Designing a minibinder for a nucleotidyl transferase domain protein

How can one small protein complement both a cluster of acidic side chains and a neighbouring patch of leucines and small residues? Carboxylates are costly to bury without polar partners, while nonpolar surfaces call for a close fit that excludes water. A largely helical site on our target, a polymerase nucleotidyl transferase domain-containing protein from Sphingomonadales, poses both problems.

Target sequence: MTSLLQLTPEEIEAVRTILRHCLPDRVAVRAFGSRATGKAKPWSDLDLSFEAKEALLLSVMALLREAFDESARPWKVDLVDYRTVSAEFAAIIDRDGLAVL

Starting minibinder, 72 residues: NNNPPPGTAAGREQARQRRRKKRLIKRLSRVADYLIKMAAEAFGKDPEAYAKYVDQLINVLEMIRSLVEQLQ

Structure prediction before any mutation:
């Protein structure tokens, strides 16, 4: 049970459906930020980290952005490529991150 | 002409999908512009980077072409 991730089972599955449709194989996806640390409010953003062997293609990020913008949800989804962040930010993702996919 | 009437549920869904495709074309066009700039910077300096940017640009342009065709 992913009790720390502050999304309903329905919301989690909607997110996973988008991720499966848009992502290539072998991308680890973790949620971080307030929804992963128990501090979220109903309107809080969902912060997602994407980790593959190399940074994702910009076309893939564009597809993800469009799919999340089109979905019927009350909050924003922030998309972060793990390969592009500072060491300090990567440490935050590693510390707080909860597997989504 | 297979377009459903504008006032129906099917008509509203088609309109949503057309708006989504137009937004995606705009997003991909900005990606293409960036890739053109990155390829120009790499040209003559980093042949491996140049080739990767050109390959990505070709892919993005093919995606845009496909979306434009779907809006016919």
């Amino acid at each position: 049970m992913t009790s720390l991730l502050q999304l309903t089972p329905e919301e989690i599955e909607a997110v996973r459906t988008i991720l499966r449709h848009c992502l290539p194989d072998r991308v680890a996806v973790r949620a971080f930020g307030s929804r992963a640390t128990g501090k979220a409010k109903p309107w809080s953003d969902l912060d997602l980290s994407f980790e593959a062997k190399e940074a994702l293609l910009l076309s893939v990020m564009a597809l993800l952005r469009e799919a999340f913008d089109e979905s019927a949800r009350p909050w924003k989804v922030d998309l972060v490529d793990y390969r592009t962040v500072s060491a300090e930010f990567a440490a935050i993702i590693d510390r707080d991150g909860l597997a989504v996919l | 002409n297979n377009n459903p009437p504008p006032g129906t549920a099917a008509g509203r869904e088609q309109a949503r999908q057309r708006r989504r495709k137009k937004r995606l074309i705009k997003r991909l066009s900005r990606v293409a512009d960036y890739l053109i700039k990155m390829a120009a910077e790499a040209f003559g300096k980093d042949p491996e980077a140049y080739a990767k940017y050109v390959d990505q640009l070709i892919n993005v342009l093919e995606m845009i072409r496909s979306l434009v065709e779907q809006l016919q």

The acidic end of the target site holds E66, D69 and E70, with R65 alongside. The less polar end holds L57, L58, S59, A62 and L63. The binder meets this surface with two helices.

Each round makes one mutation in the binder and compares it with the baseline, the best design so far. However plausible they look, all structures and binding effects here are computed predictions, not measurements.

Round 1. Is predicted binding enhanced by R20M, in the first helix? Result: No, it is diminished. Binder R20 lies against target E66 and E70, whereas the methionine variant cannot be placed reliably. Methionine is long and flexible but uncharged, so it probably suits these acidic neighbours less well. R20 stays.

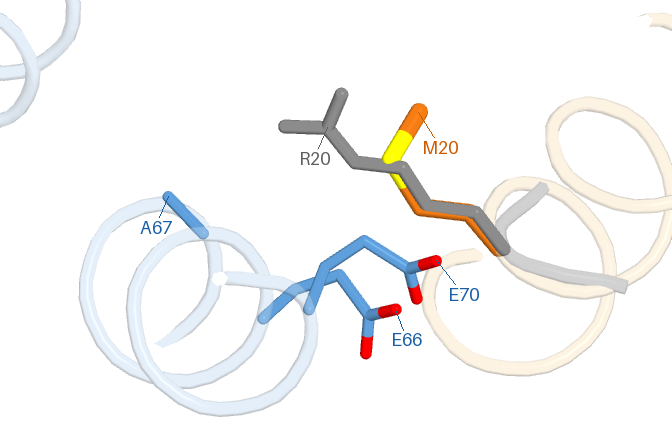
R20M beside target E66, A67 and E70, with the old side chain in gray, the new one in orange and target residues in blue. Here and below, any dashes link polar atoms that lie close in one sampled model; the text counts only contacts that most of the models share.

Round 2. Is it correct to say that R27Y, in the first helix, outperforms the baseline in modelled binding? Result: Incorrect; it underperforms by a wide margin. Binder R27 rests against target R65 and E66 and forms salt bridges with E66 and D69. Tyrosine cannot form those bridges, but with no dependable structure for this variant, the cause of the loss remains uncertain.

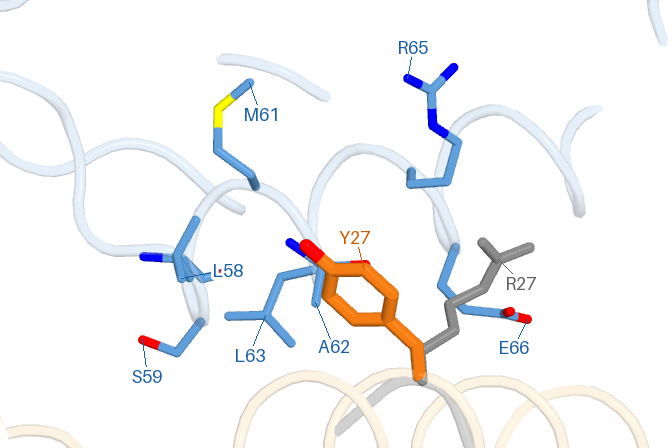
R27Y, overlaid on the baseline pose, near target residues including A62, R65 and E66.

Round 3. Does R23D, in the first helix, gain or lose predicted affinity? Result: It loses a great deal. Binder R23 makes salt bridges with target E66 and E70, and the aspartate variant finds no convincing binding arrangement. A short, negative side chain facing these glutamates probably replaces attraction with repulsion.

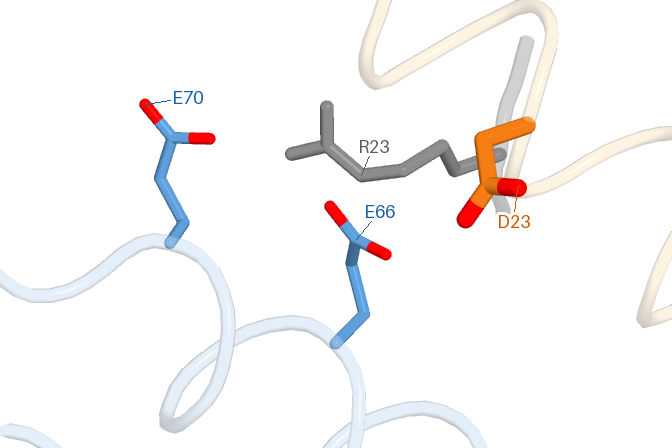
R23D, overlaid on the baseline pose, with target E66 and E70.

Round 4. Which label fits the predicted effect of R27E: beneficial, detrimental or neutral? Result: Strongly detrimental. The binder gives up the arginine that pairs with target E66 and D69, and its position on the target becomes uncertain. Glutamate would bring another carboxylate into an already acidic cluster, a likely source of repulsion.

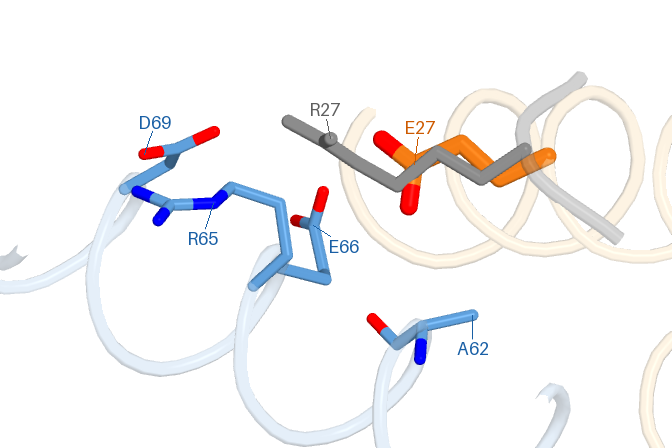
R27E with target A62, R65, E66 and D69.

Round 5. How does Q56F, in the second helix, compare with the baseline? Result: It is predicted to underperform badly. Binder Q56 leans on target L57, while the phenylalanine variant has no well-defined placement. A neighbouring leucine might seem to invite an aromatic ring, but the position may need the slimmer shape or polar amide of glutamine.

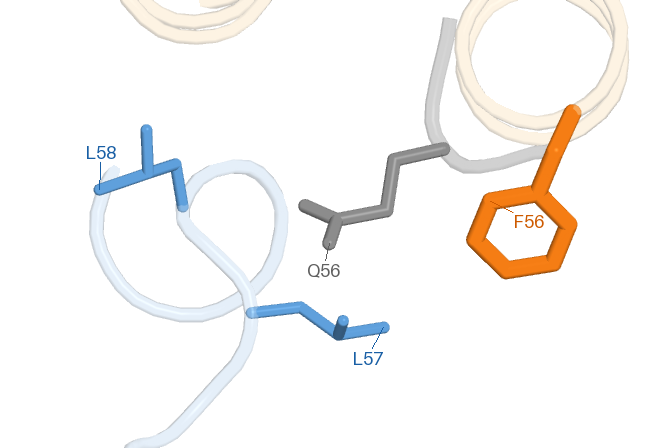
Q56F, superimposed on the baseline pose, with target L57 and L58.

Round 6. Is modelled binding enhanced by R23Y? Result: No, it is greatly diminished. Tyrosine cannot reproduce the salt bridges from binder R23 to target E66 and E70, and no reliable complex emerges. Since both a neutral and an acidic replacement fare poorly, the positive charge itself probably matters here.

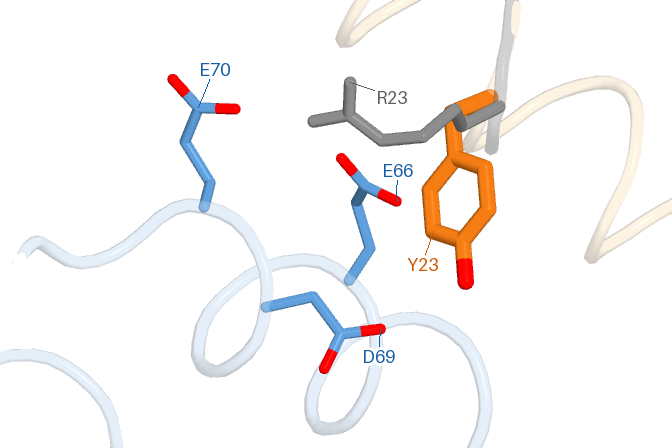
R23Y, superimposed on the baseline pose, with target E66, D69 and E70.

Round 7. Is it correct to say that Y34K, in the first helix, outperforms the baseline in predicted binding? Result: Correct, and by a large margin. Lysine keeps the contact that tyrosine makes with target L58, and binder L35 now meets that leucine too. The methylene chain of lysine can cover a nonpolar surface while its charged tip stays in water, and removing the rigid ring may let the helix settle more snugly. Y34K joins the baseline.

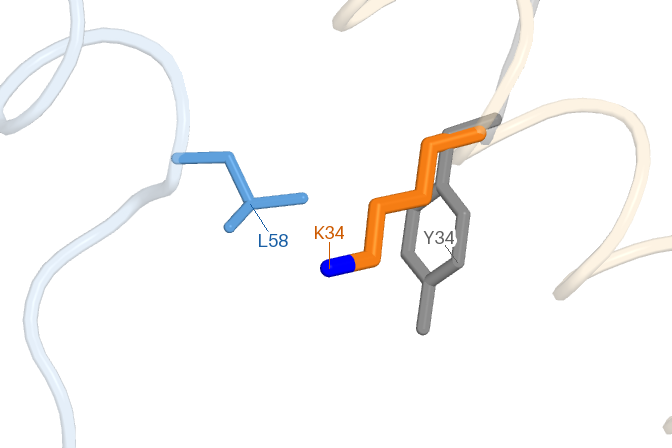
Y34K with target L58.

Round 8. Does V31L, in the first helix, gain or lose computed affinity? Result: It loses heavily. Binder V31 touches target L58, but the leucine variant cannot be positioned with any certainty. Both side chains are hydrophobic, so size or shape is the likelier problem: the extra carbon may hold the helices apart.

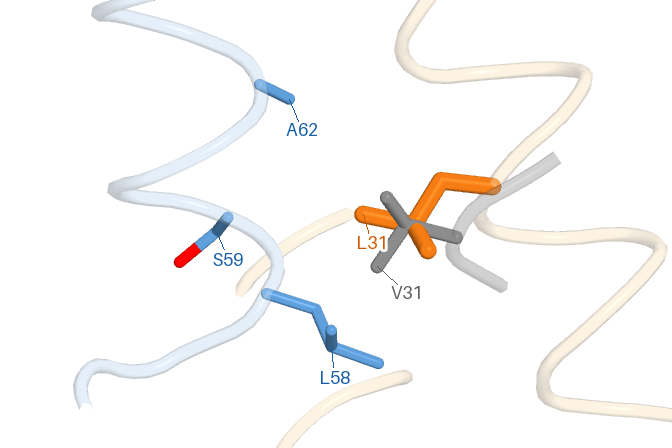
V31L with target L58, S59 and A62.

Round 9. With K34 now in the binder, is R27Y predicted to be beneficial, detrimental or neutral? Result: Beneficial. In this baseline, binder R27 pairs with target E66 and D69 but also sits near the positive charge of target R65. Tyrosine lies against R65, E66 and D69 and hydrogen bonds to D69, while binder R23 gains packing against target E70. Relief of repulsion and the new contacts may outweigh the lost salt bridges. Only Y34K separates this variant from that of round 2, so the effect of R27Y depends on its background. It is carried forward.

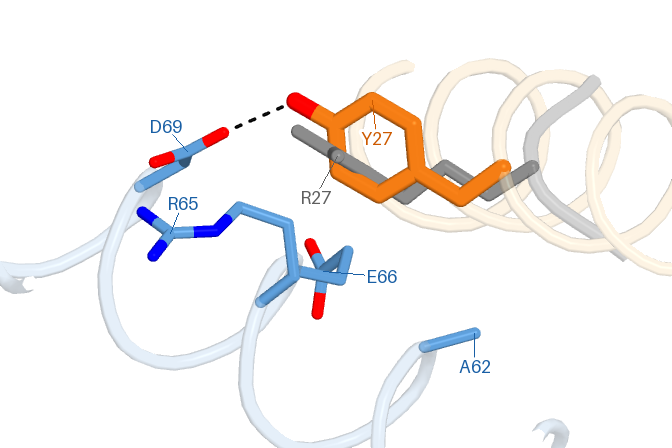
R27Y with target A62, R65, E66 and D69.

Round 10. How does V31A affect the binder relative to the baseline? Result: It is predicted to outperform it by far. Alanine still reaches target L58, and binder L24, Y27 and L28 all gain contact with target A62. The smaller side chain probably lets the first helix approach more closely, improving the fit of its neighbours. V31A is kept alongside Y34K and R27Y.

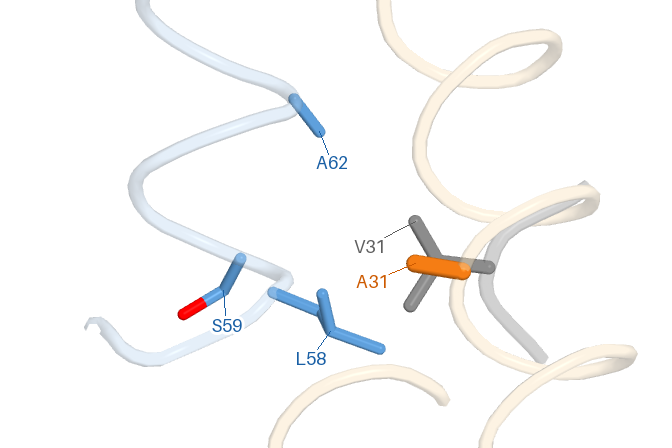
V31A with target L58, S59 and A62.

Round 11. Is predicted binding enhanced by A31M? Result: No, it is sharply diminished. Binder A31 fits against target L58, whereas methionine leaves the binding arrangement unresolved. With alanine ahead of valine, and both leucine and methionine faring badly, this position appears to have little room even for a flexible side chain.

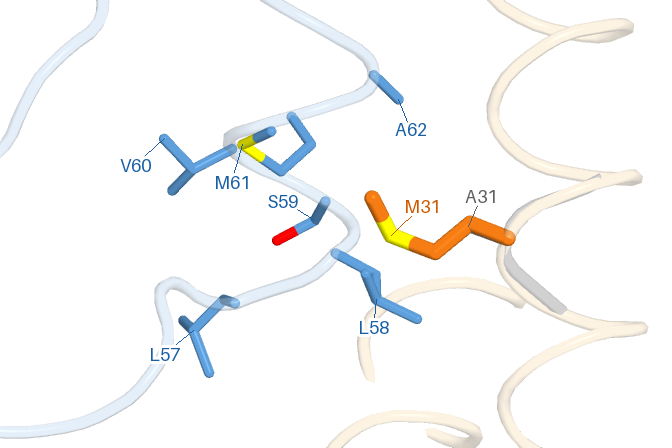
A31M, overlaid on the baseline pose, with target residues L57 through A62.

Round 12. Is it correct to say that A15R, in the first helix, outperforms the baseline in computed binding? Result: Incorrect; the two are about on par. Neither alanine nor arginine makes a lasting contact with the target from here. Added positive charge seems to offer little without an acidic partner in reach, and A15 stays.

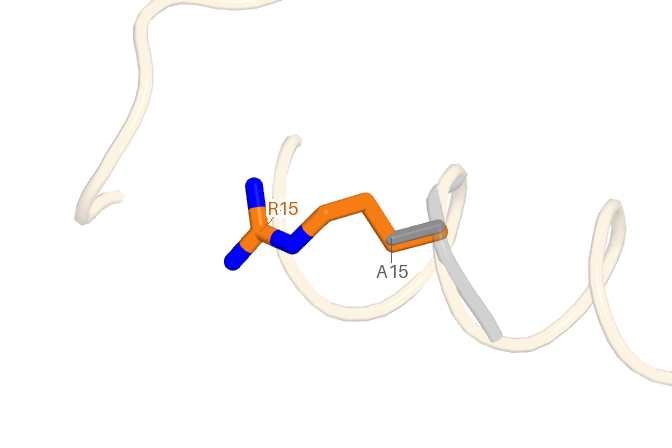
A15R, with no target residue near enough to be drawn.

Round 13. Does L24R, in the first helix, gain or lose predicted affinity? Result: It loses substantially. Binder L24 nestles against target A62, L63 and E66. Arginine keeps the L63 contact and forms a salt bridge with E66, but no longer meets A62. Meanwhile, binder R20 loses its packing and salt bridge with target E66, and binder R16 loses its bridge to target E70. The new ion pair apparently comes at the expense of existing ones and of a good nonpolar fit.

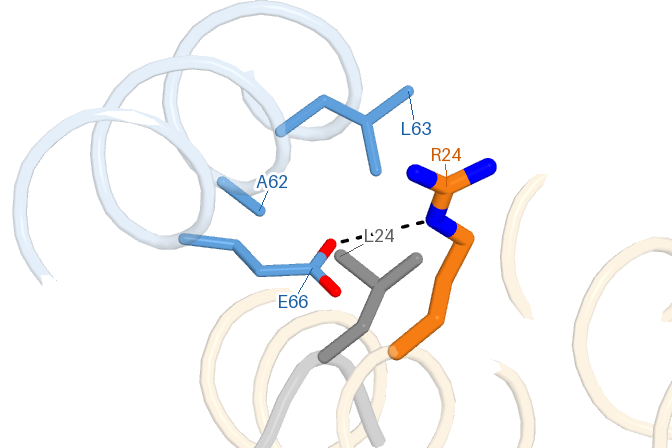
L24R with target A62, L63 and E66.

Round 14. Which label fits the modelled effect of L28N, in the first helix: beneficial, detrimental or neutral? Result: Detrimental. Binder L28 covers target S59 and A62, which asparagine only grazes. Packing is also lost between binder L24 and target A62, and between binder R23 and target D69. The polar amide probably fills the space over these small target residues less well, loosening nearby contacts.

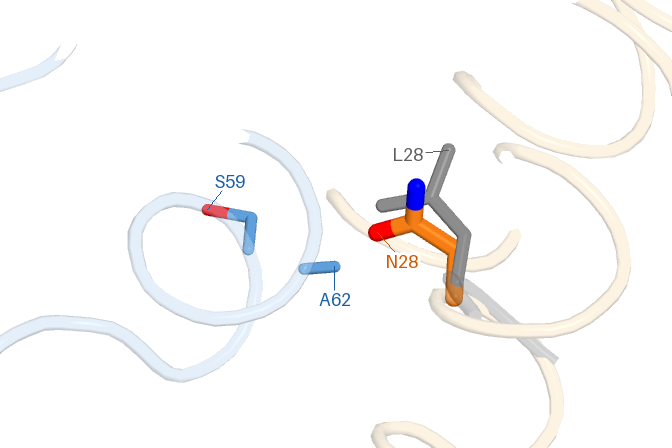
L28N with target S59 and A62.

Round 15. How does V60E, in the second helix, compare with the baseline? Result: It is expected to underperform severely. Binder V60 sits against target S59. Glutamate keeps that contact and adds a hydrogen bond to the serine's backbone, but the bond from binder Q56 to the backbone of target L58 disappears. That loss, together with the likely cost of partly burying a carboxylate, may exceed anything the new bond provides.

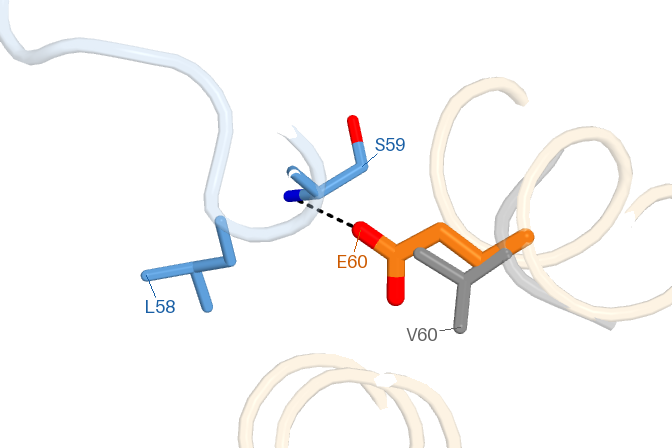
Binder mutation V60E with target L58 and S59.

Round 16. Is computed binding enhanced by Q56F on the present baseline? Result: No, it is again greatly diminished. Binder Q56 here both touches target L57 and hydrogen bonds to the backbone of target L58. The phenylalanine ring cannot supply that bond, and the variant yields no trustworthy complex. Poor results in two backgrounds suggest that the ring is a mismatch for this spot.

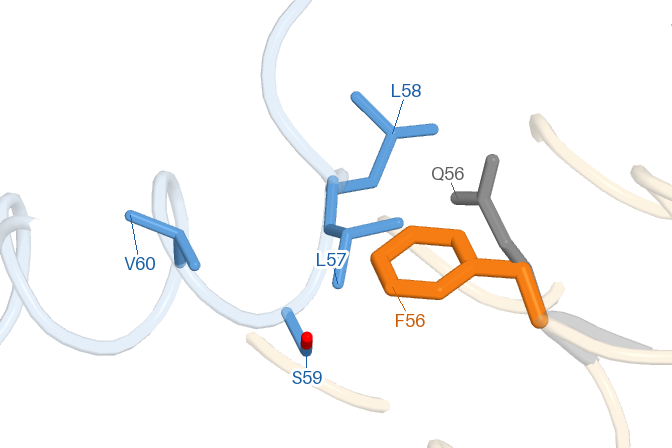
Q56F, superimposed on the baseline pose, with target L57, L58, S59 and V60.

Round 17. Is it correct to say that N59S, in the binder's second helix, outperforms the baseline in predicted binding? Result: Incorrect; performance is roughly level. Binder N59 only brushes target S59, and the serine replacing it has no consistent contact. There seems to be little to lose at this fringe of the interface, and the baseline keeps N59.

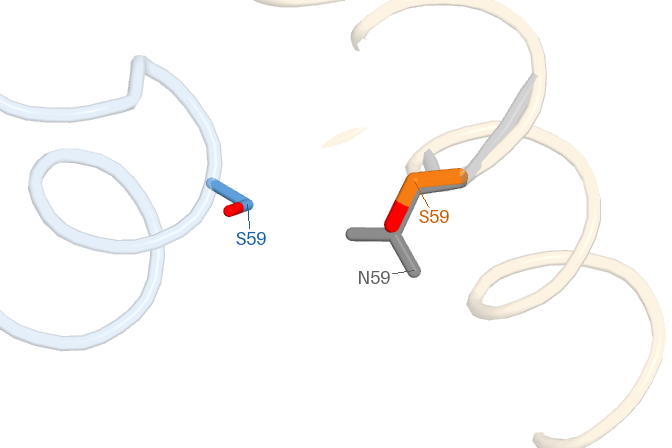
Binder mutation N59S with target S59.

Round 18. Does R20G gain or lose modelled affinity? Result: It loses affinity. Binder R20 lies along target E66 and E70 and forms a salt bridge with E66, while glycine scarcely reaches E66. Binder R23 also loses packing against target E70, and binder Q56 loses its hydrogen bond to the target L58 backbone. As with methionine, the missing charge is a likely cause, and glycine may also make the helix less stable.

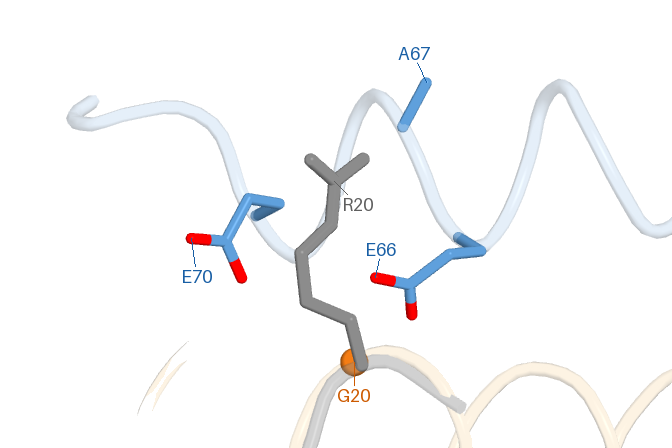
R20G with target E66, A67 and E70.

The best design overall is the one from round 10, carrying R27Y, V31A and Y34K. It is predicted to bind far better than the starting design, and its interface is modelled with confidence.

Final sequence: NNNPPPGTAAGREQARQRRRKKRLIKYLSRAADKLIKMAAEAFGKDPEAYAKYVDQLINVLEMIRSLVEQLQ

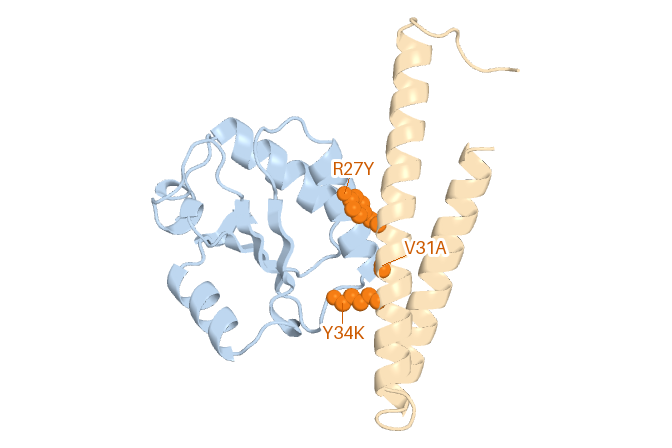
The whole final complex, with the target in pale blue, the binder in pale orange and the side chains that differ from the start as orange spheres.

What does this target want from a binder? At the acidic end, the predictions favor arginines at binder positions 20 and 23, facing target E66 and E70. Binder R16 also pairs with E70, though no mutation tests it. At position 27 they favor tyrosine, which spans target A62, R65 and E66 and hydrogen bonds to D69, but this preference appears only once binder K34 replaces Y34.

Toward the less polar end, the predictions favor a close fit: leucines at binder positions 24 and 28 over target A62, a small alanine at 31, and lysine at 34 beside target L58. On the second helix they favor glutamine at 56, for its bond to the target backbone, and nonpolar valine at 60 against target S59. Binder L35 and M63 add untested contacts with target L58 and S59, respectively.

The predictions argue against acidic residues at binder positions 23, 27 and 60, removing the charge at 20 or 23, larger side chains at 31, phenylalanine at 56, and charged or polar replacements for the leucines at 24 and 28. The mutations tried at peripheral positions 15 and 59 make little difference. Across the site, the favored designs preserve the surrounding fit, and a new salt bridge or hydrogen bond does not appear to pay when it displaces its neighbours' contacts.